Student: The target is subunit F of the A-type ATP synthase from Methanopyri: MYKIAAIVDGRVAAGFRLAGVRAFEADRVDPEEKLKELASDPEIGVIVLDEEVMEKVKDVVEEIQREKLAEGKATPIFVSVPGPEGPKEELEIDEIVRRAIGVKIDLEKVER

The starting design is this nanobody: EVQLVESGGGLVQAGGSLRLSCVASGITFGLLAMAWYRQPPGNERDWVATIIGDYTQYADSVKGRFTVSRDNAKNTLYLQMNSLEPEDTATYYCWDILSQIWGQGTLVTVSS

How does it sit?

Tutor: All structures and outcomes here are computed predictions, not measurements. Numbering is sequential along each chain, without an antibody scheme.

The binder's Tyr37, Trp47 and Thr50 hydrogen-bond to the target backbone at helix residues Leu18 and Ala19. In CDR3, Trp95, Ile97 and Leu98 cover target Gly15, Phe16, Ala19 and Val81. In CDR2, Ile52, Tyr55 and Gln57 lie against hydrophobic strand residues, while CDR1's Phe29 reaches toward target Pro82.

Student: Should I expect Gln57→Arg to leave binding intact, or change it?

Tutor: Expect a change for the worse. The binder's Gln57 hydrogen-bonds to the backbone of target Ile4 and Gly20. With arginine, no reliable pose emerges; a long, charged side chain may suit this nonpolar spot poorly.

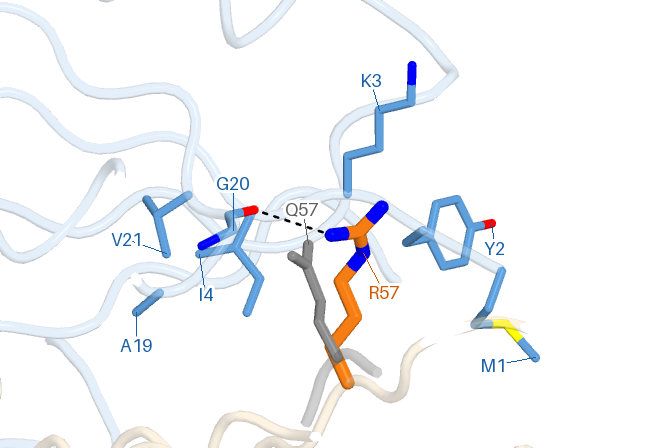
Gln57→Arg near target Ile4 and Gly20, with the old side chain gray, the new one orange and target residues blue. These views use one predicted model apiece and draw its polar contacts as dashes; the discussion ignores those that don't recur across predictions.

Student: What does Thr50→Gln do to affinity?

Tutor: It lowers predicted affinity sharply. Thr50 in CDR2 rests on target Ala19 and hydrogen-bonds to its backbone. The variant cannot be placed confidently, perhaps because glutamine is too long for so close an approach.

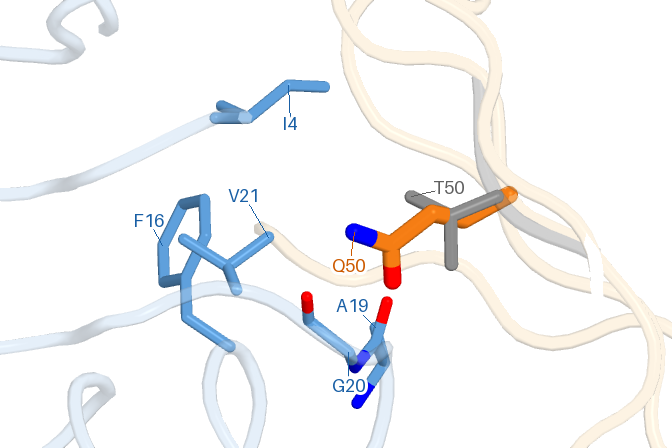
Thr50→Gln overlaid on the earlier pose, near target Phe16 and Ala19.

Student: Assume Gln100→Trp is introduced. Is binding predicted to drop?

Tutor: Yes, it is predicted to drop. This CDR3 position trades a hydrogen bond to target Arg11's backbone for packing against Ala14, Gly15 and Leu18. Binder Asn72 also loses target Ile93 and Asp94, and the new packing apparently fails to compensate.

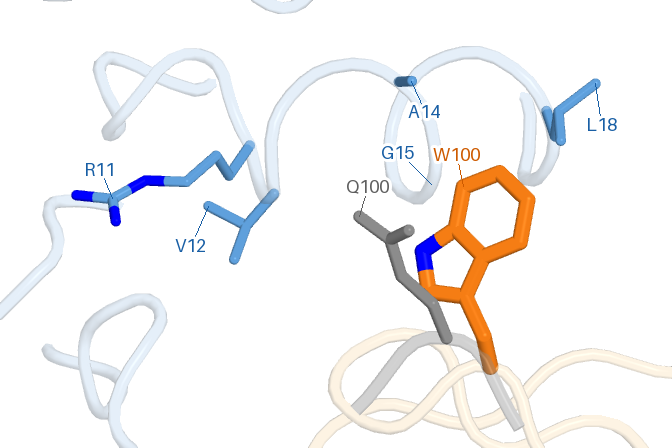
Gln100→Trp beside target Arg11, Ala14, Gly15 and Leu18.

Student: Tell me whether Gln57→Ile binds better or worse than the running best, still the starting design.

Tutor: Better, by prediction, and it becomes the running best. Isoleucine gives up the hydrogen bonds to target Ile4 and Gly20 but packs against both, and binder Thr56 gains a backbone hydrogen bond to target Tyr2. A compact hydrophobic side chain seems to suit this patch more than an amide does.

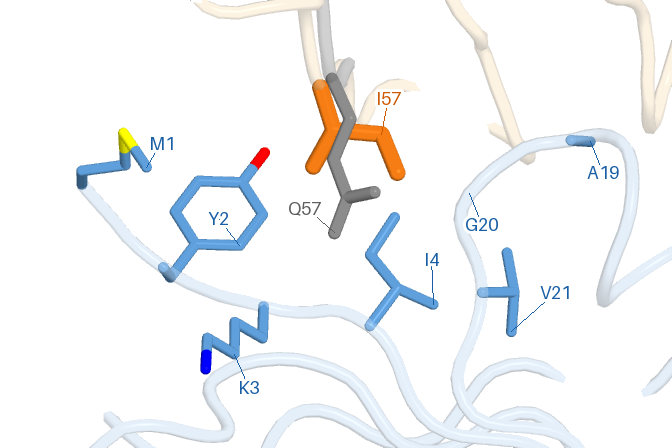
Gln57→Ile beside target Tyr2, Ile4 and Gly20.

Student: Should I expect Phe29→Tyr to change binding?

Tutor: Yes, predicted binding worsens. The binder's Phe29 lies against target Pro82, Gly86 and Pro87; tyrosine, with its added hydroxyl, keeps only Pro82. Binder Leu32 also loses target Ala100, and binder Asn75 loses target Ile93.

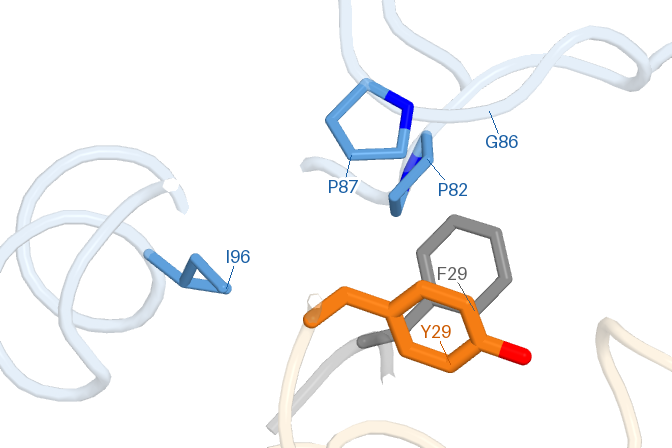
Phe29→Tyr beside target Pro82, Gly86 and Pro87.

Student: What does Gly53→Phe do to affinity?

Tutor: It lowers computed affinity. Gly53 in CDR2 only grazes target Ile101, whereas phenylalanine packs against both Val79 and Ile101. Those added contacts don't explain the decline, though a bulky ring might strain the loop.

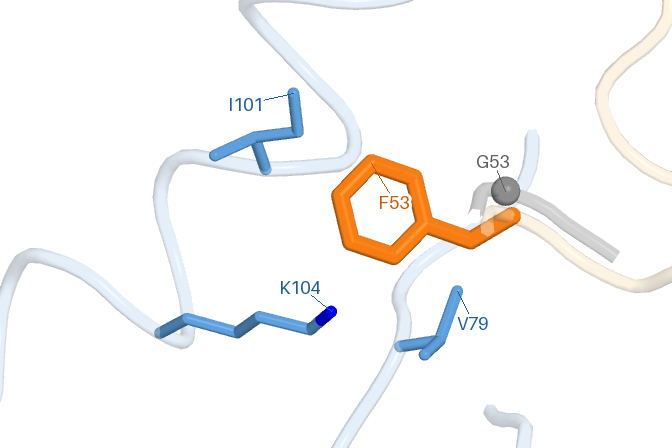
Gly53→Phe beside target Val79 and Ile101.

Student: Suppose the replacement is Thr56→Phe. Is binding predicted to drop?

Tutor: Yes, the predicted drop is large. The backbone hydrogen bond to target Tyr2 survives, but the ring adds no packing. Binder Leu32 loses target Ala100, and binder Asn72 and Asn75 lose target Ile93, suggesting a disturbance beyond CDR2.

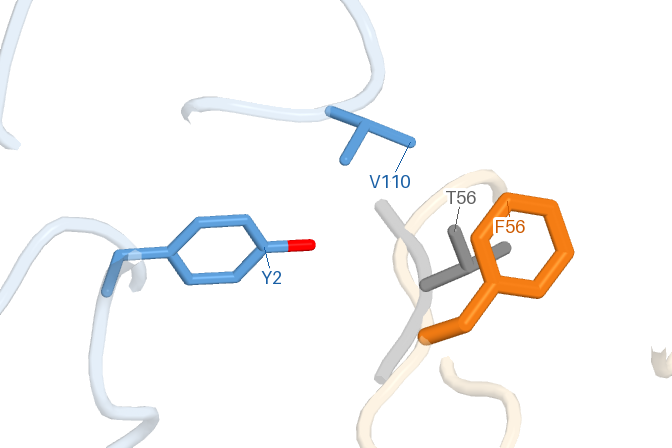
Thr56→Phe beside target Tyr2 and Val110.

Student: Does Phe29→Tyr/Gly53→Ser bind better or worse than the running best?

Tutor: It is predicted to bind better, and both replacements carry forward alongside Ile57. Binder Ser53 now meets target Val79, and binder Leu98 gains target Pro82. Tyr29 again keeps only that proline, and packing against target Ala100 and Ile93 is lost. Since Tyr29 alone does worse, serine appears to make the difference in this pairing, perhaps by reaching the strand without phenylalanine's bulk.

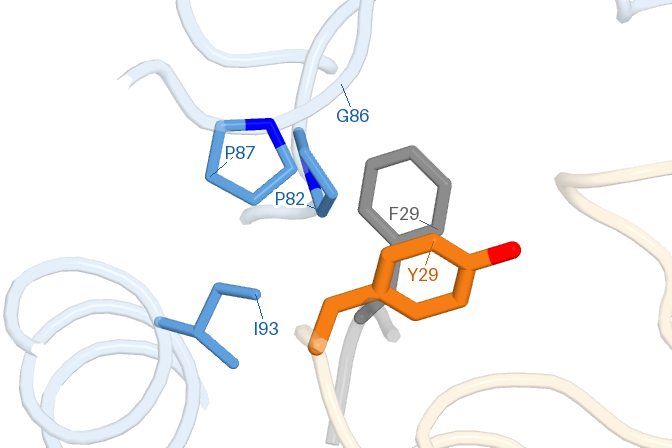
Phe29→Tyr beside target Pro82, Gly86, Pro87 and Ile93.

Student: Should I expect Ile57→Phe to leave binding intact?

Tutor: No, expect it to be much weaker. In the running best, Ile57 nestles among target Tyr2, Ile4 and Gly20. Phenylalanine leaves the pose uncertain, so hydrophobicity seems insufficient without the matching size and shape.

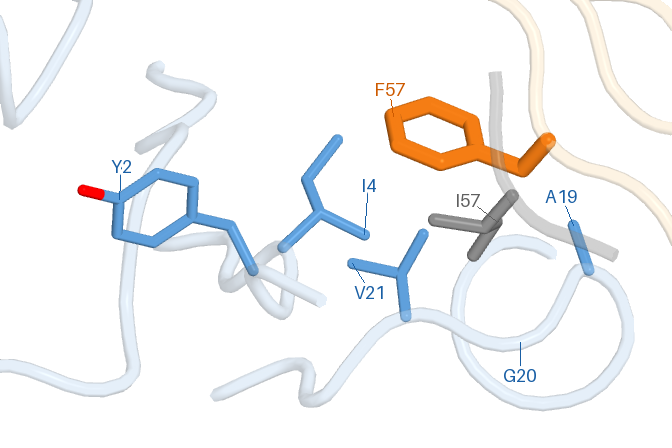
Ile57→Phe among target Tyr2, Ile4 and Gly20.

Student: What does Trp95→His do to affinity?

Tutor: It greatly lowers modelled affinity. The binder's Trp95 covers target Gly15 and Leu18, where glycine leaves room for a broad ring against the helix. Histidine yields no dependable pose, plausibly because it is smaller and more polar.

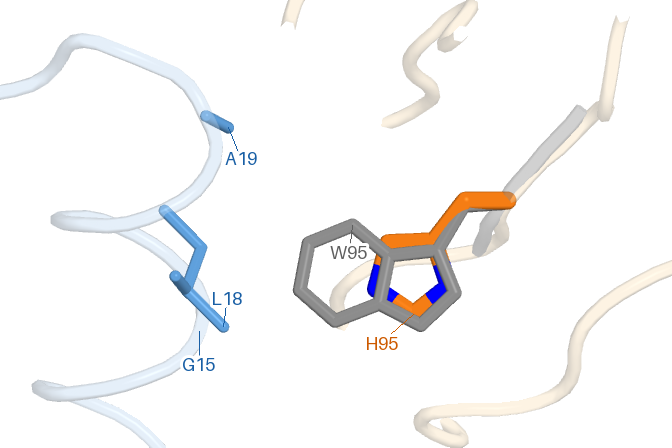
Trp95→His overlaid on the earlier pose, near target Gly15 and Leu18.

Student: Assume Ser53→Gly/Tyr55→Phe is introduced. Is binding predicted to drop?

Tutor: Yes, a drop is predicted. Binder position 53 loses its contact with target Val79, while Phe55 keeps tyrosine's target partners, Tyr2, Val46, Ile77 and Val79. That hints at the missing serine, but the missing tyrosine hydroxyl could matter too.

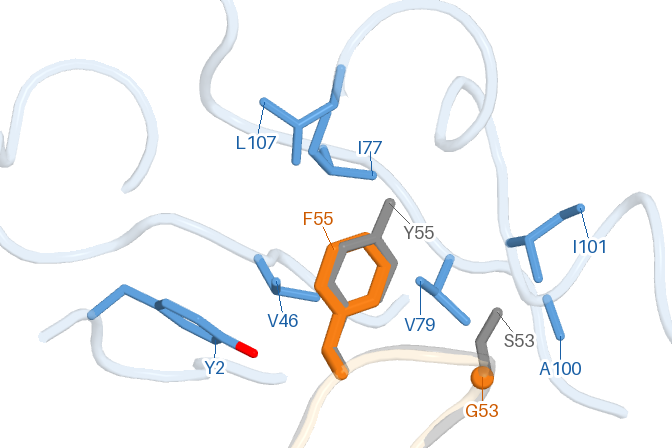
Ser53→Gly/Tyr55→Phe beside target Tyr2, Val46, Ile77 and Val79.

Student: Tell me whether Ala35→Arg/Leu98→Asp binds better or worse than the running best.

Tutor: Far worse, in the prediction, with no trustworthy pose. Binder Ala35 just brushes target Ala19, and binder Leu98 lies against target Phe16, Val81 and Pro82. Both replacements bring charge to nonpolar surfaces, and either could be responsible.

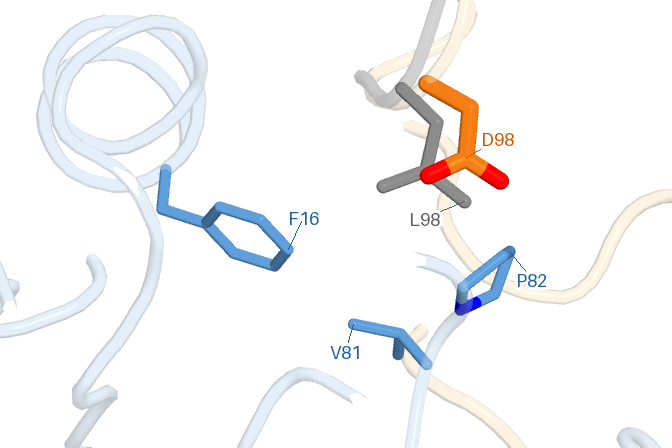
Leu98→Asp overlaid on the earlier pose, near target Phe16, Val81 and Pro82.

Student: Should I expect Ile97→Thr to change binding?

Tutor: Yes, expect a large change for the worse. The binder's Ile97 fits against target Gly15, Phe16 and Ala19. Threonine is also branched, but shorter and polar. The pose becomes uncertain, suggesting this helix face needs hydrophobic cover.

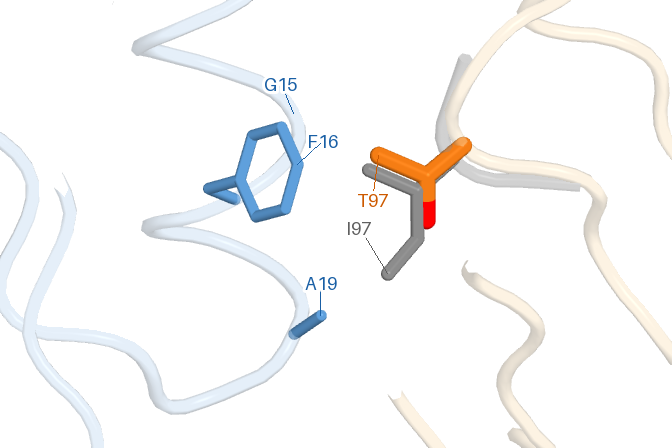
Ile97→Thr overlaid on the earlier pose, near target Gly15, Phe16 and Ala19.

Student: What does Thr50→Trp/Leu98→Ile do to affinity?

Tutor: It cuts predicted affinity steeply and leaves the pose unresolved. Tryptophan may crowd target Ala19, where threonine makes a hydrogen bond, and isoleucine's earlier branch may fit target Phe16 and Val81 poorly. This design cannot separate the two effects.

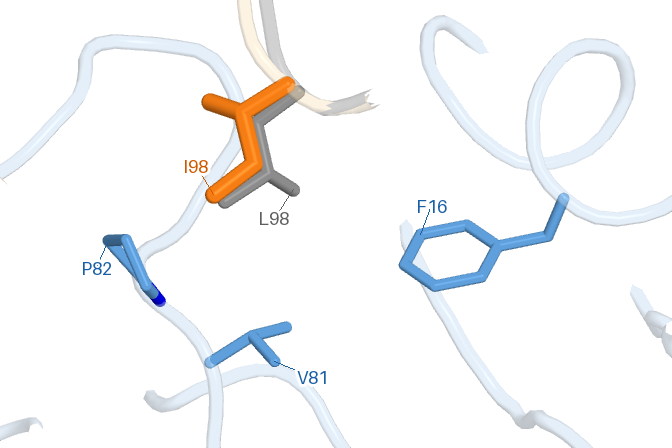
Leu98→Ile overlaid on the earlier pose, near target Phe16, Val81 and Pro82.

Student: With Leu98→Val, is binding predicted to drop?

Tutor: Yes, it is predicted to fall a long way. Valine keeps target Phe16 but loses Val81 and Pro82, and binder Tyr55 loses target Val79. Leucine's extra reach seems to bridge the target's helix and strand.

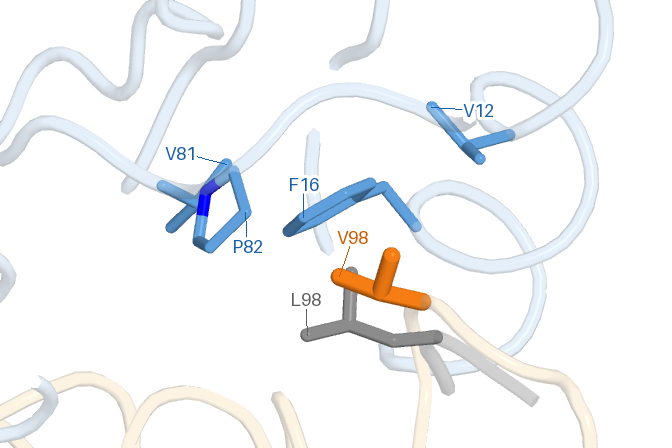
Leu98→Val beside target Phe16, Val81 and Pro82.

Student: Does Ile57→Gly bind better or worse than the running best?

Tutor: Much worse, as modelled, and without a reliable pose. Glycine removes the side chain that meets target Tyr2, Ile4 and Gly20, probably leaving a gap and a more flexible backbone.

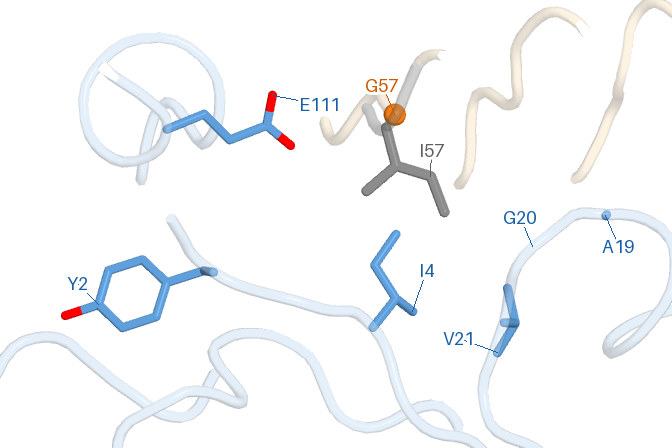
Ile57→Gly among target Tyr2, Ile4 and Gly20.

Student: Should I expect Ala35→Ile/Asp54→Tyr to leave binding intact?

Tutor: No, predicted binding is far weaker, and the placement is uncertain. Tyrosine cannot make binder Asp54's salt bridge with target Lys104, and isoleucine adds bulk beside target Ala19. Either or both could account for the loss.

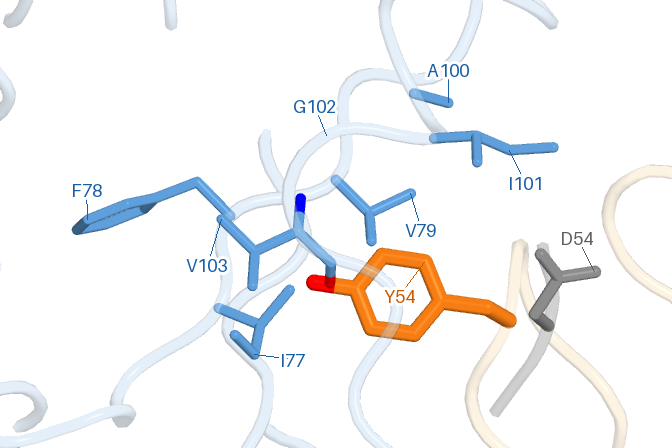
Asp54→Tyr overlaid on the earlier pose, near target Ile77, Val79 and Ile101.

Student: What does Gln100→Asp do to affinity?

Tutor: It raises predicted affinity, giving a new running best. Aspartate gives up the hydrogen bond to target Arg11's backbone and makes no consistent contact. Elsewhere, binder Leu32 regains target Ala100 and binder Trp95 gains target Ala19, while binder Leu98 loses target Pro82. Longer-range attraction to the arginine might help, but aspartate's own contacts don't explain the gain.

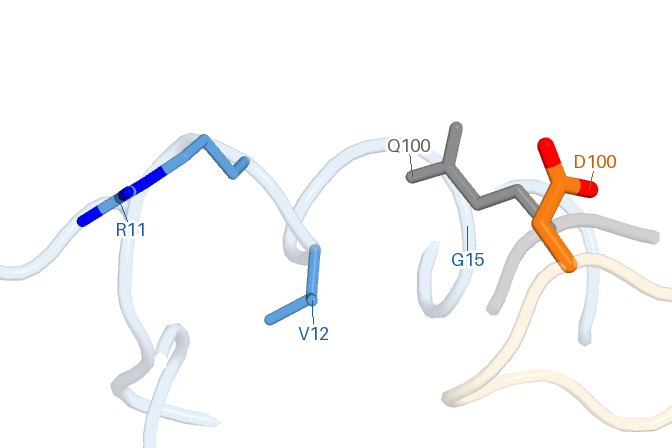
Gln100→Asp near target Arg11, Val12 and Gly15.

Student: Assume Gly30→Tyr/Tyr55→Met is introduced. Is binding predicted to drop?

Tutor: Yes, a steep drop is predicted. Binder Gly30 skims target Ile93 and Val97, and tyrosine there finds no lasting partner. Met55 keeps target Val46 but loses Tyr2, Ile77 and Val79. Losing the broad ring is a plausible cause, though neither replacement appears alone.

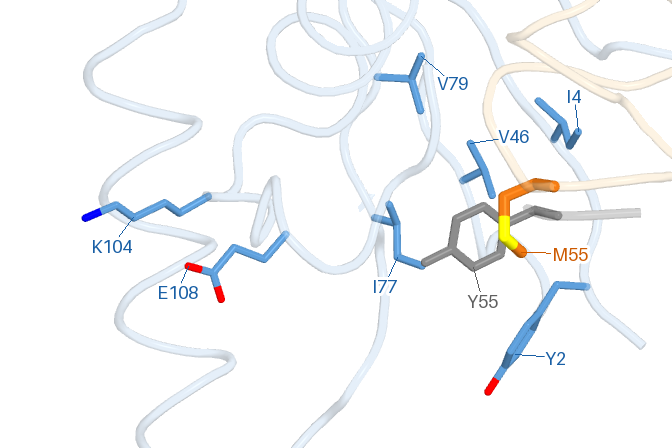
Tyr55→Met beside target Tyr2, Val46, Ile77 and Val79.

Student: Which design is best overall?

Tutor: The one carrying Phe29→Tyr/Gly53→Ser/Gln57→Ile/Gln100→Asp. It has a confidently modelled interface and is predicted to bind far better than the start. Its sequence is: EVQLVESGGGLVQAGGSLRLSCVASGITYGLLAMAWYRQPPGNERDWVATIISDYTIYADSVKGRFTVSRDNAKNTLYLQMNSLEPEDTATYYCWDILSDIWGQGTLVTVSS

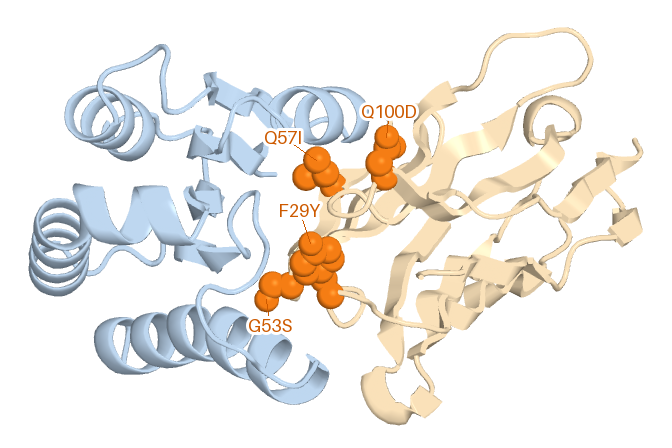
The final complex, with the target pale blue, the binder pale orange and side chains that differ from the start as orange spheres.

Student: What does this target want from a binder?

Tutor: The predictions favor closely fitted hydrophobic side chains on two surfaces. Over the target helix from Gly15 to Ala19, they favor the binder's broad Trp95 and nonpolar Ile97, with Leu98 long enough to span target Phe16 and Val81. Binder Tyr37, Trp47 and the compact Thr50 supply hydrogen bonds to that helix's backbone.

Over the target's strands, they favor an aromatic ring at binder position 55, a medium-sized aliphatic side chain at 57 and a small serine at 53, at least alongside Tyr29. The favored design also keeps Ile52's packing and Asp54's salt bridge to target Lys104, and has aspartate at binder position 100.

They disfavor charge against the nonpolar patches, bulkier residues at binder positions 50, 53, 56 and 57, and smaller ones at 57, 95, 97 and 98. Extra contact alone is not enough: large rings at 53 and 100 touch more of the target yet lower predicted affinity.